The target is a Rieske (2Fe-2S) protein from Planctomycetota, or possibly one domain of it, and belongs to a family known for electron transfer. The binder is an antibody Fv.

Target sequence: MVLGTVRFLYPNVSSEPPSKVKVGTPDLYEEGKVNERFKDQNIWVVRDKGIIYALSTTCTHLGCTPNWLEREGKFKCPCHGSGFKISGVNFEGPAPRPLERWAIKIGEDGQLVVDKGQKFQKELGQWVNPDSFVKVV

Starting design: VH: QVQLQQSGAELVKPGASVKLSCKASGYNFRYYDINWVRQRPEQGLEWIGWIDPKTGITQYNEKFKGKATLTTDTSSSTAYMQLSRLTSEDSAVYFCARDDDDGAFDYWGQGTLVTVSA VL: DIVMTQSPATLSVTPGDRVSLSCRASQSIKASLHWYQQKSHESPRLLIKYASFRASGIPSRFSGSGSGSDFTLSINSVEPEDVGVYYCQNDYFWPTTFGAGTKLELK

Co-folded model of the target and the binder:
């Protein structure tokens, strides 16, 4: 009874939320490409212009999932036709703002770690935060 | 160093067309959009549109649809803007500028003066 | 289109003065506001992006503040080379729009 009571009073709180995803080493990612391996976890990993960033796959209009159209070099949402650049910046259709970025860093084991517990919105100036990308030098 | 070198001044008659150029150097041309901006003394700065050299995707200010046509030639690292059916209202300095994907224009060309005169 | 209103239209200053330039958007543009300086016979130069982040190579005497619809560019000690016209830019709504500018001149 005492052990059960202690567990109830001190819930099992983790300092690492379940939103952290290891997505491999930076050398897995090709310049100018969108990697869709983690799309089922709401992550696109993109290497472009010498940085790697993680985009949310949630369209900022009404929450549909855009398609990456590789030939056209854009994301296109099938619900209402919103278009986004490879950077996640919106440029056509009803989406009112860019796709969000997840936090990303290189962990101690050399793997990229995406943290879906932290988001960065371009329209709030948050993409300047170094936690929203990794430099690939 | 990043440079955007624009073509020289143009003196044209009403109804004509002109094609302005903007040659980029010092960076990978395919990586950054090129924006075009018009400056008239009493109107300030007006955004015309942008073109993505990698994909050819464009976005135009509605005010300039049918007036401006944006193209690029990636082999020469050059962006172009064609202005059609010119009137005296089109007399201005036209700038090209690089977009750093933050929506801010971090490098600008020196501007091209277009004068439309009968 | 979003109207960007800058005030004052002209500001006459003495070197060393602390000055503030105002930019107001006709509706909230969040933090998607950029500042440019244009000196006589030159192209514009990016000073501040996202209301408060100095562009590369911009002296620390320039700072920006504000969000939503009211923004301020501050120069904490004006130098003679700061003469020129200052423009703000809305980057939240299409089309991107600029203010009419504030001319900074020396007395």
């Amino acid at each position: 009874m005492v052990l059960g009571t202690v567990r109830f009073l001190y819930p099992n709180v983790s300092s690492e939320p379940p939103s952290k995803v290891k997505v491999g080493t930076p050398d897995l990612y090709e310049e100018g490409k969108v990697n869709e391996r983690f799309k089922d976890q709401n992550i696109w990993v993109v290497r472009d212009k010498g940085i790697i960033y993680a985009l949310s796959t949630t369209c900022t209009h009404l929450g549909c999932t855009p398609n990456w159209l590789e030939r056209e070099g854009k994301f296109k949402c099938p619900c209402h036709g919103s278009g986004f650049k490879i950077s996640g910046v919106n440029f056509e259709g009803p989406a009112p703002r860019p796709l969000e970025r997840w936090a990303i860093k290189i962990g101690e084991d050399g793997q990229l770690v995406v943290d879906k517990g932290q988001k960065f919105q371009k329209e709030l100036g948050q993409w300047v935060n170094p936690d929203s990308f990794v430099k690939v030098v | 160093q990043v440079q955007l070198q624009q073509s020289g001044a143009e003196l044209v008659k009403p109804g004509a067309s002109v094609k302005l150029s903007c040659k980029a150097s010092g960076y990978n041309f395919r990586y950054y959009d090129i924006n075009w901006v018009r400056q008239r003394p009493e109107q300030g700065l007006e955004w015309i549109g942008w073109i993505d050299p990698k994909t050819g995707i464009t976005q135009y200010n509605e005010k300039f649809k049918g007036k401006a046509t944006l193209t690029t030639d990636t082999s020469s690292s050059t962006a172009y803007m064609q202005l059609s059916r010119l009137t005296s209202e089109d007399s201005a300095v036209y700038f090209c500028a690089r977009d750093d994907d933050d929506g801010a224009f971090d490098y600008w060309g020196q501007g091209t003066l277009v004068t439309v005169s009968a | 289109d979003i109207v960007m209103t800058q005030s004052p239209a002209t500001l006459s200053v003495t070197p060393g003065d602390r000055v503030s330039l105002s930019c107001r958007a006709s509706q909230s543009i969040k933090a998607s506001l950029h500042w440019y300086q244009q000196k006589s016979h030159e192209s514009p130069r990016l000073l501040i992006k996202y209301a408060s982040f100095r562009a590369s190579g911009i002296p620390s005497r320039f700072s920006g503040s504000g969000s939503g619809s009211d923004f301020t560019l501050s120069i904490n000690s004006v130098e003679p080379e700061d003469v020129g016209v200052y423009y703000c830019q809305n980057d939240y709504f299409w089309p991107t729009t600029f203010g009419a500018g504030t001319k900074l001149e020396l007395k």

The site spans loops, strands and short helical segments. In the starting model, VH faces E31, D48, K49, K74 and K85, VL faces the stretch from K122 to V128, and both reach F91. Binder residues carry a VH or VL prefix, and all others belong to the target. Numbering is sequential along each chain and follows no antibody scheme.

Structures and binding changes alike are computed, not measured, and reflect how a prediction model judges each interface. Each mutant is made from and compared with the baseline, the best design so far.

## Mutant 1: VH D101V

When VH D101V is modeled, the complex is destabilized. In CDR-H3, the aspartate forms a salt bridge with K49, although it also lies near the like-charged D48. Valine merely packs against K49. Losing the ion pair probably costs more than relieving the repulsion gains, and the baseline stands.

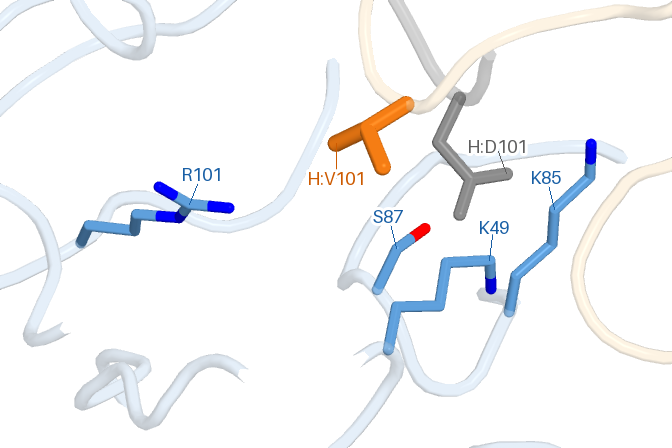
VH D101V near K49, K85, S87 and R101, with the old side chain gray, the new one orange and target residues blue. Each close-up shows one of several predicted models, with close polar atoms joined by dashes; the discussion ignores those that don't recur across predictions.

## Mutant 2: VH K54R

In a word, the prediction for VH K54R is better. The CDR-H2 lysine donates a hydrogen bond to the backbone of G32, whereas arginine forms a salt bridge with D48. The unfavorable approach of VH D101 to D48 also disappears. The longer reach and broad guanidinium group of arginine plausibly suit this carboxylate, and the mutant becomes the baseline.

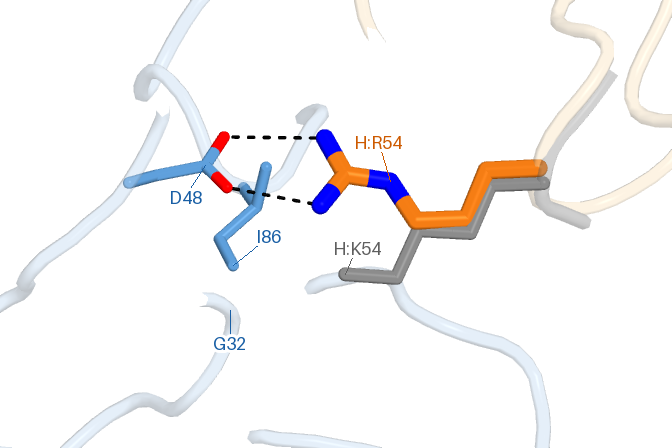
VH K54R with G32, D48 and I86.

## Mutant 3: VH Y32N/D99E/D101H

Swapping in VH Y32N/D99E/D101H is expected to leave a much weaker binder. VH H101 packs against K49 without the aspartate's salt bridge, and VH D33 pairs with that lysine instead. VH E99 loses a marginal contact with K85, while neither residue at VH 32 steadily engages the target. VH Y31 also loses its hydrogen bonds to E31 and K49, suggesting a wider disturbance that cannot be assigned to one edit. The edits are discarded.

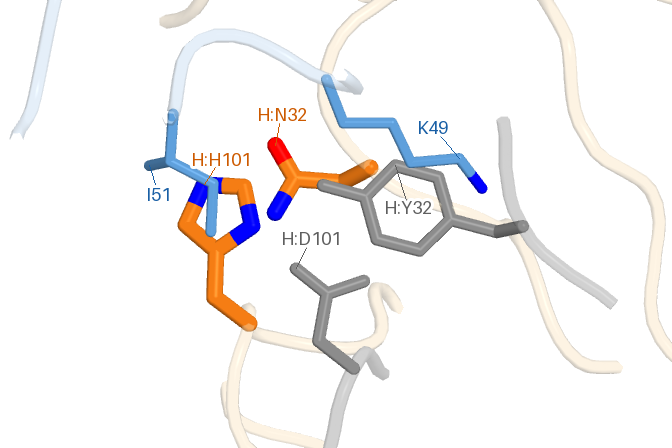
VH D101H and VH Y32N with K49 and I51.

## Mutant 4: VH Y31N and VL Y50G/F53W

The predicted consequence of VH Y31N with VL Y50G/F53W is weakened binding. VH N31 keeps the backbone hydrogen bond and packing at K49 but no longer engages E31. Glycine at VL 50, in CDR-L2, gives up the tyrosine's hydrogen bond to K122 and its packing on K122 and G125. VL W53 rests on V128 much as phenylalanine does. Either set of lost contacts could contribute, as could a new like-charge approach between VH R54 and K49. The baseline is retained.

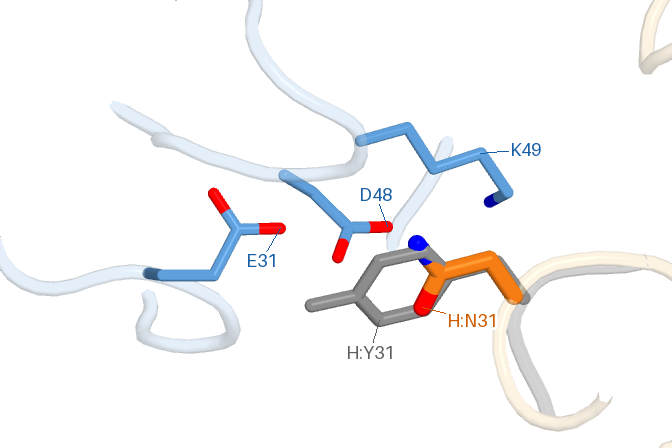
VH Y31N with E31, D48 and K49.

## Mutant 5: VH Y31S/I57L/D102V

All told, the VH Y31S/I57L/D102V variant is predicted to bind more strongly. In CDR-H1, serine preserves the tyrosine's hydrogen bonds to E31 and K49, and VH L57 covers K74 and F91 as isoleucine does. VH V102 trades a backbone hydrogen bond with K122 for packing on W127, a natural partner for a nonpolar side chain.

The neighboring contacts adjust as well. VH D99 gains a salt bridge with K85, VH D101 pairs with R101 in place of K49, and VH T55 and VH Q59 add packing on E72 and F91, respectively, while VL W94 loses some packing. No edit can be credited alone, and all three enter the baseline.

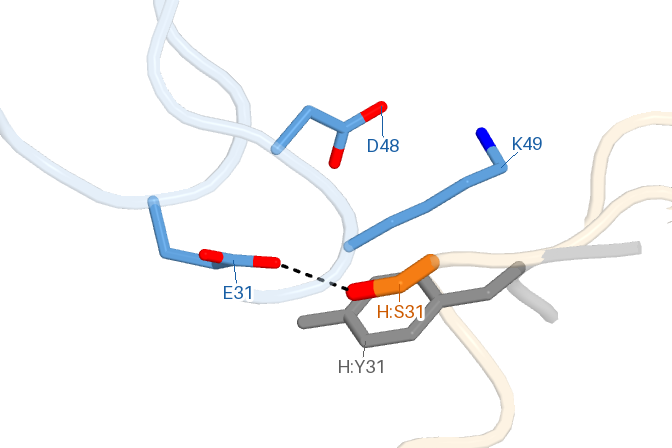
VH Y31S with E31, D48 and K49.

## Mutant 6: VH R54Y/L57N and VL K30Y

The binder is altered by VH R54Y/L57N and VL K30Y, and its modeled grip loosens greatly. VH Y54 forfeits the D48 salt bridge and only grazes G32 and K33. VH N57 hydrogen-bonds to the backbone of E72 but abandons K74 and F91, and VL W94 also leaves F91. VL Y30 extends its packing from E123 to L124, apparently too little to offset these losses. None of the edits is kept.

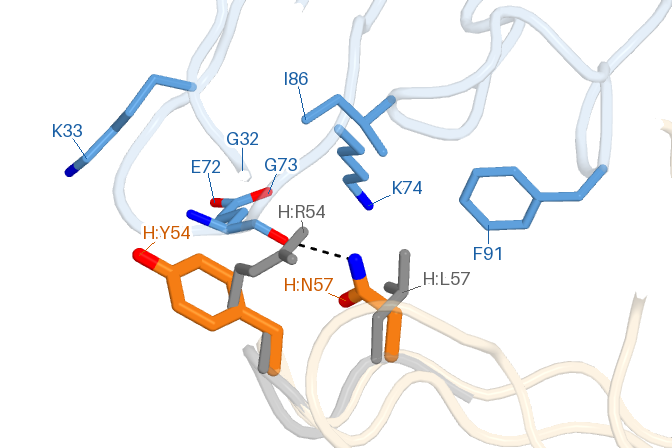
VH L57N and VH R54Y with G32, K33, E72, K74 and F91.

## Mutant 7: VH Y32N and VL K30L/W94E

When VH Y32N and VL K30L/W94E are modeled together, the complex is strongly destabilized. VH N32 still packs on K49, and VL L30 adds L124 to its contact with E123. The clearest loss is in CDR-L3, where tryptophan packs on F91 and hydrogen-bonds to the backbone of N90, while glutamate makes no stable contact. A carboxylate is probably a poor substitute beside an aromatic ring. The baseline stands.

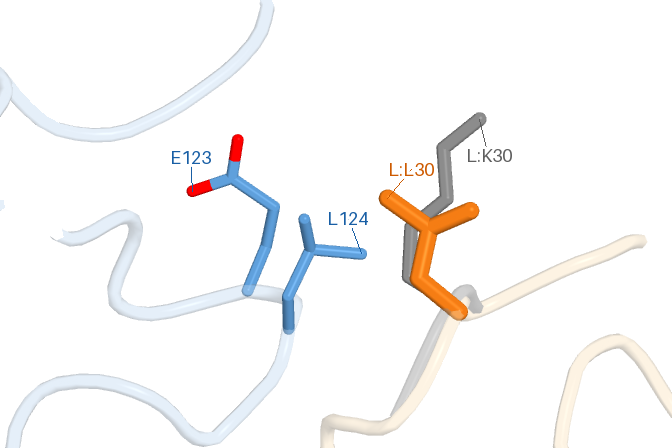
VL K30L with E123 and L124.

## Mutant 8: VH Y32N and VL K30R/W94E

The prediction for VH Y32N with VL K30R/W94E is, in short, far worse. VL R30 packs on E123 and L124 without forming a salt bridge, VH N32 stays against K49, and VL E94 only brushes F91. Arginine at VL 30 restores the charge absent from the previous mutant without rescuing it, which points toward the shared edits. This combination is also dropped.

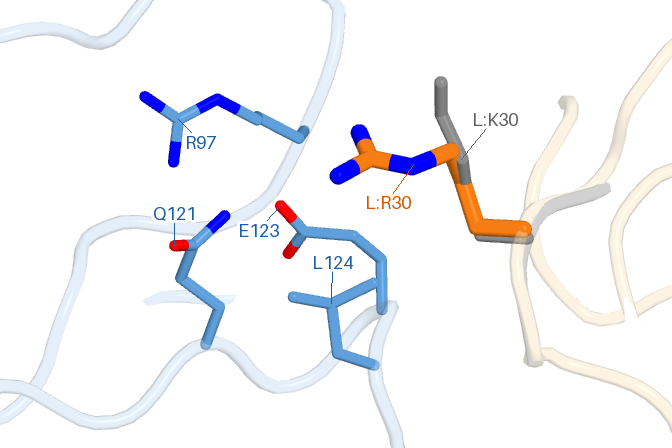
VL K30R with R97, Q121, E123 and L124.

## Mutant 9: VH T55L/D101E and VL S32T

Introducing VH T55L/D101E and VL S32T is expected to give a much weaker binder. VH L55 packs on R71 and E72 in place of E72 and G73. VH E101 keeps its charge yet loses the R101 salt bridge, and VH D99 parts from K85. In CDR-L1, VL T32 touches E123 without the serine's hydrogen bond to its backbone. Even conservative enlargements may upset this polar geometry, although their effects are not separated here. The baseline is unchanged.

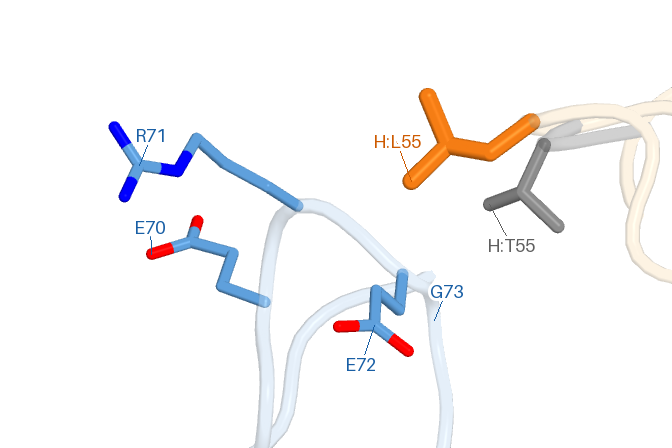
VH T55L with E70, R71, E72 and G73.

## Mutant 10: VH R54Y/D99Y and VL F53I

The computed consequence of VH R54Y/D99Y with VL F53I is greatly weakened binding. VH Y54 lies against G32 and VH Y99 hydrogen-bonds to K122, replacing the salt bridges to D48 and K85, respectively. VL I53 maintains the packing on V128. VH D101 gains contact with S87, but VH S31 loses its bond to E31. The recurring loss of the D48 pairing is a plausible contributor, and the edits are set aside.

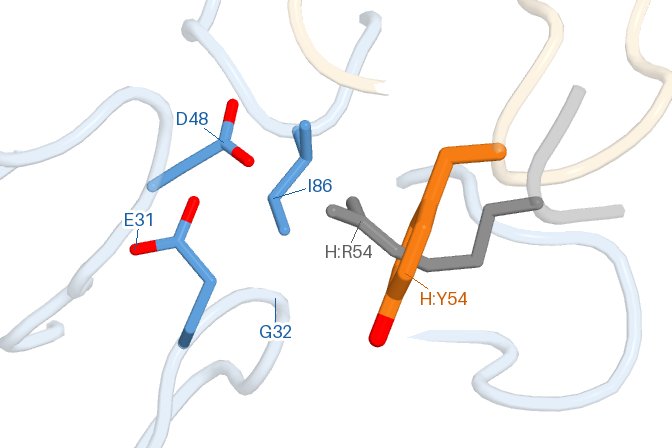
VH R54Y with E31, G32, D48 and I86.

## Mutant 11: VH Y32N/D101H and VL W94E

Overall, the variant carrying VH Y32N/D101H and VL W94E is predicted to bind more weakly. VH H101 exchanges the R101 salt bridge for packing on I51 and F133, and both it and VH N32 touch K49. VL E94 reaches F91 but lacks the bond to N90, and VH D99 loses K85. The added packing may explain why the decline is milder than in the other VL W94E mutants, but the baseline remains ahead.

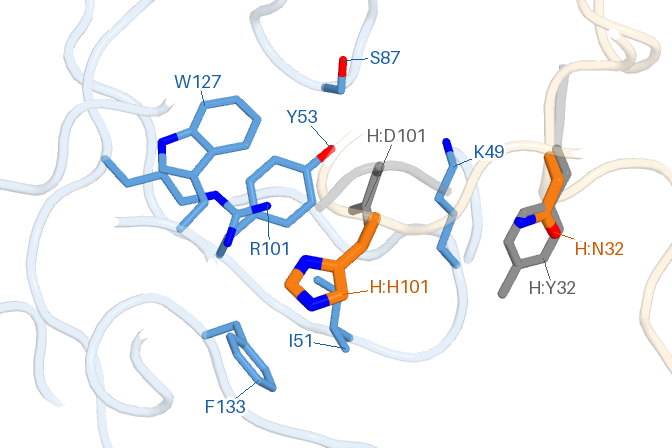
VH D101H and VH Y32N with K49, I51, R101 and F133.

## Mutant 12: VH W50Q/R54T and VL Y50E

With VH W50Q/R54T and VL Y50E, the binder's predicted grip is markedly loosened. VH Q50 hydrogen-bonds to K85 but loses the tryptophan's packing on K85 and F91. VH T54 has no steady partner, and the VH D99 salt bridge breaks. VL E50 forms a salt bridge with K122 while staying against G125 and V128. That new ion pair seemingly cannot repay the losses in VH, and the baseline is retained.

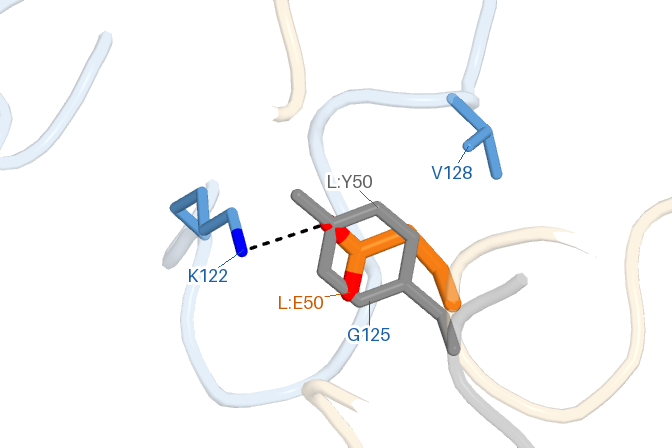
VL Y50E with K122, G125 and V128.

## Mutant 13: VL S32R

When VL S32R is modeled, the complex is severely destabilized. Serine hydrogen-bonds to the backbone of E123, but the arginine mutant yields no reliable binding arrangement, so its contacts cannot be interpreted. A long, positive side chain may be hard to accommodate so close to the target backbone and K122. Serine stays.

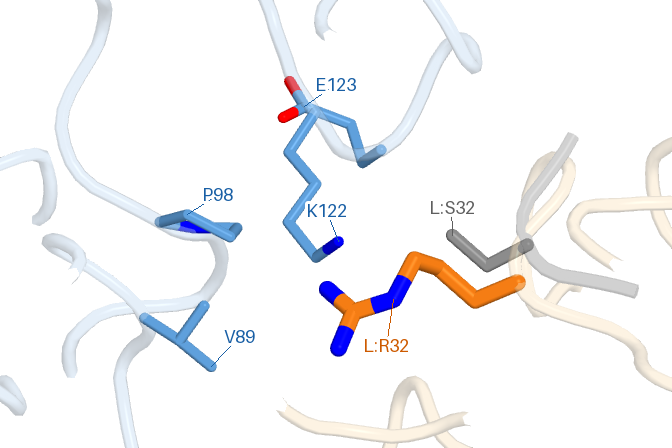
VL S32R with V89, P98, K122 and E123.

## Mutant 14: VH D99Y

In a word, VH D99Y is computed to be neutral. Tyrosine gives up the K85 salt bridge and only skims K85 and K122. VH D101, however, leaves K49, takes over the pairing with K85 and hydrogen-bonds to S87, which may compensate. This suggests that mutant 10 owes its decline to its other edits or to their combination with this one. With no clear gain, the baseline stands.

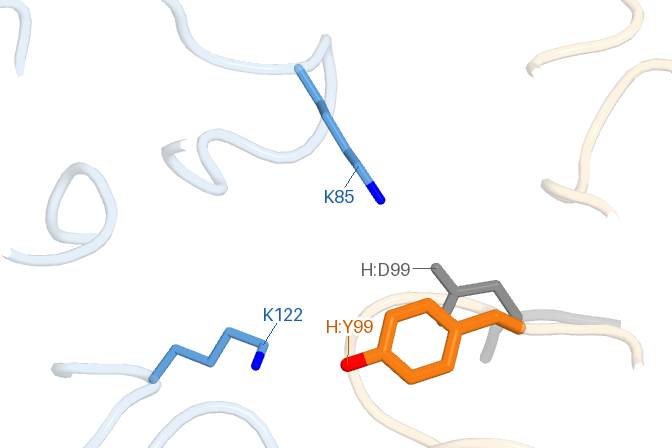
VH D99Y with K85 and K122.

## Mutant 15: VL S32A

Swapping in VL S32A is expected to leave about as good a binder. Alanine loses the hydrogen bond to E123 and scarcely contacts it, while VH D101 slips off K49 and VL Y50 off V128. The hydroxyl therefore seems dispensable. Set beside the arginine and threonine mutants, this suggests that small size matters more at VL 32. The baseline is kept.

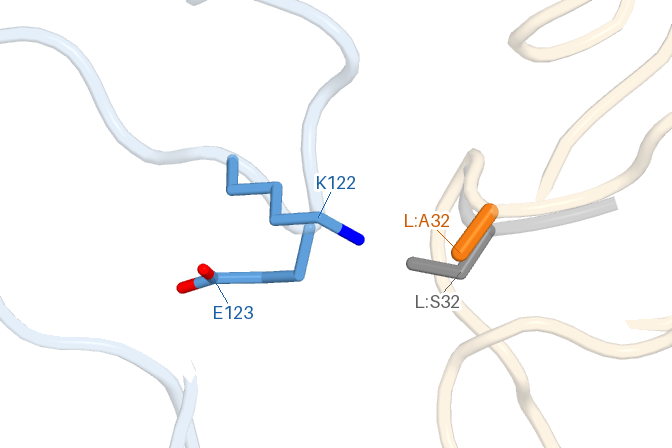
VL S32A with K122 and E123.

## The resulting design

The best design is mutant 5, which carries VH Y31S/K54R/I57L/D102V. It is predicted to bind more strongly than the starting Fv, and its interface is modeled with confidence.

Final design: VH: QVQLQQSGAELVKPGASVKLSCKASGYNFRSYDINWVRQRPEQGLEWIGWIDPRTGLTQYNEKFKGKATLTTDTSSSTAYMQLSRLTSEDSAVYFCARDDDVGAFDYWGQGTLVTVSA VL: DIVMTQSPATLSVTPGDRVSLSCRASQSIKASLHWYQQKSHESPRLLIKYASFRASGIPSRFSGSGSGSDFTLSINSVEPEDVGVYYCQNDYFWPTTFGAGTKLELK

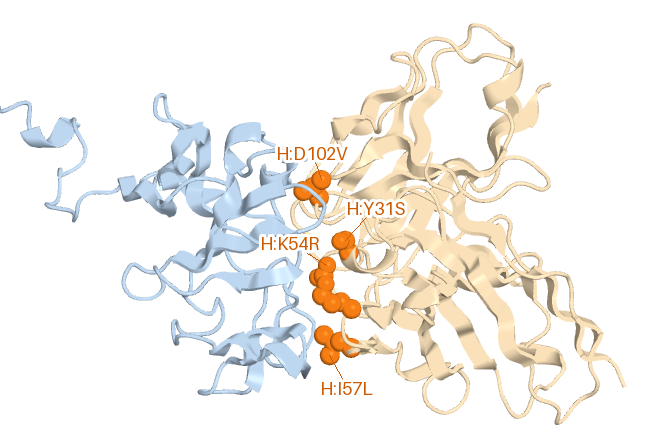
The final complex, with the target pale blue, the binder pale orange and side chains that differ from the start as orange spheres.

## What the target asks of a binder

The predictions favor matched charges on the VH side. Arginine at VH 54, paired with D48, is the one improvement isolated to a single edit. Aspartate is preferred at VH 101, near K49 and R101. K85 is met by VH D33 and VH D99, though the latter appears replaceable when VH D101 takes over.

Evidence from combined edits favors aromatic or aliphatic cover for F91 from VH W50, VH L57 and VL W94, valine at VH 102 against W127, and a hydroxyl at VH 31 for E31. Along the K122 loop, the best model keeps VL Y50 and VL D91 on the lysine, with a small residue at VL 32, where serine and alanine serve about equally.

The predictions disfavor a bulky residue at VL 32 and removal of the charge at VH 101. Less directly, they warn against losing VH R54, stripping VL 50 to glycine, or replacing the side chains that cover F91 with polar or acidic ones.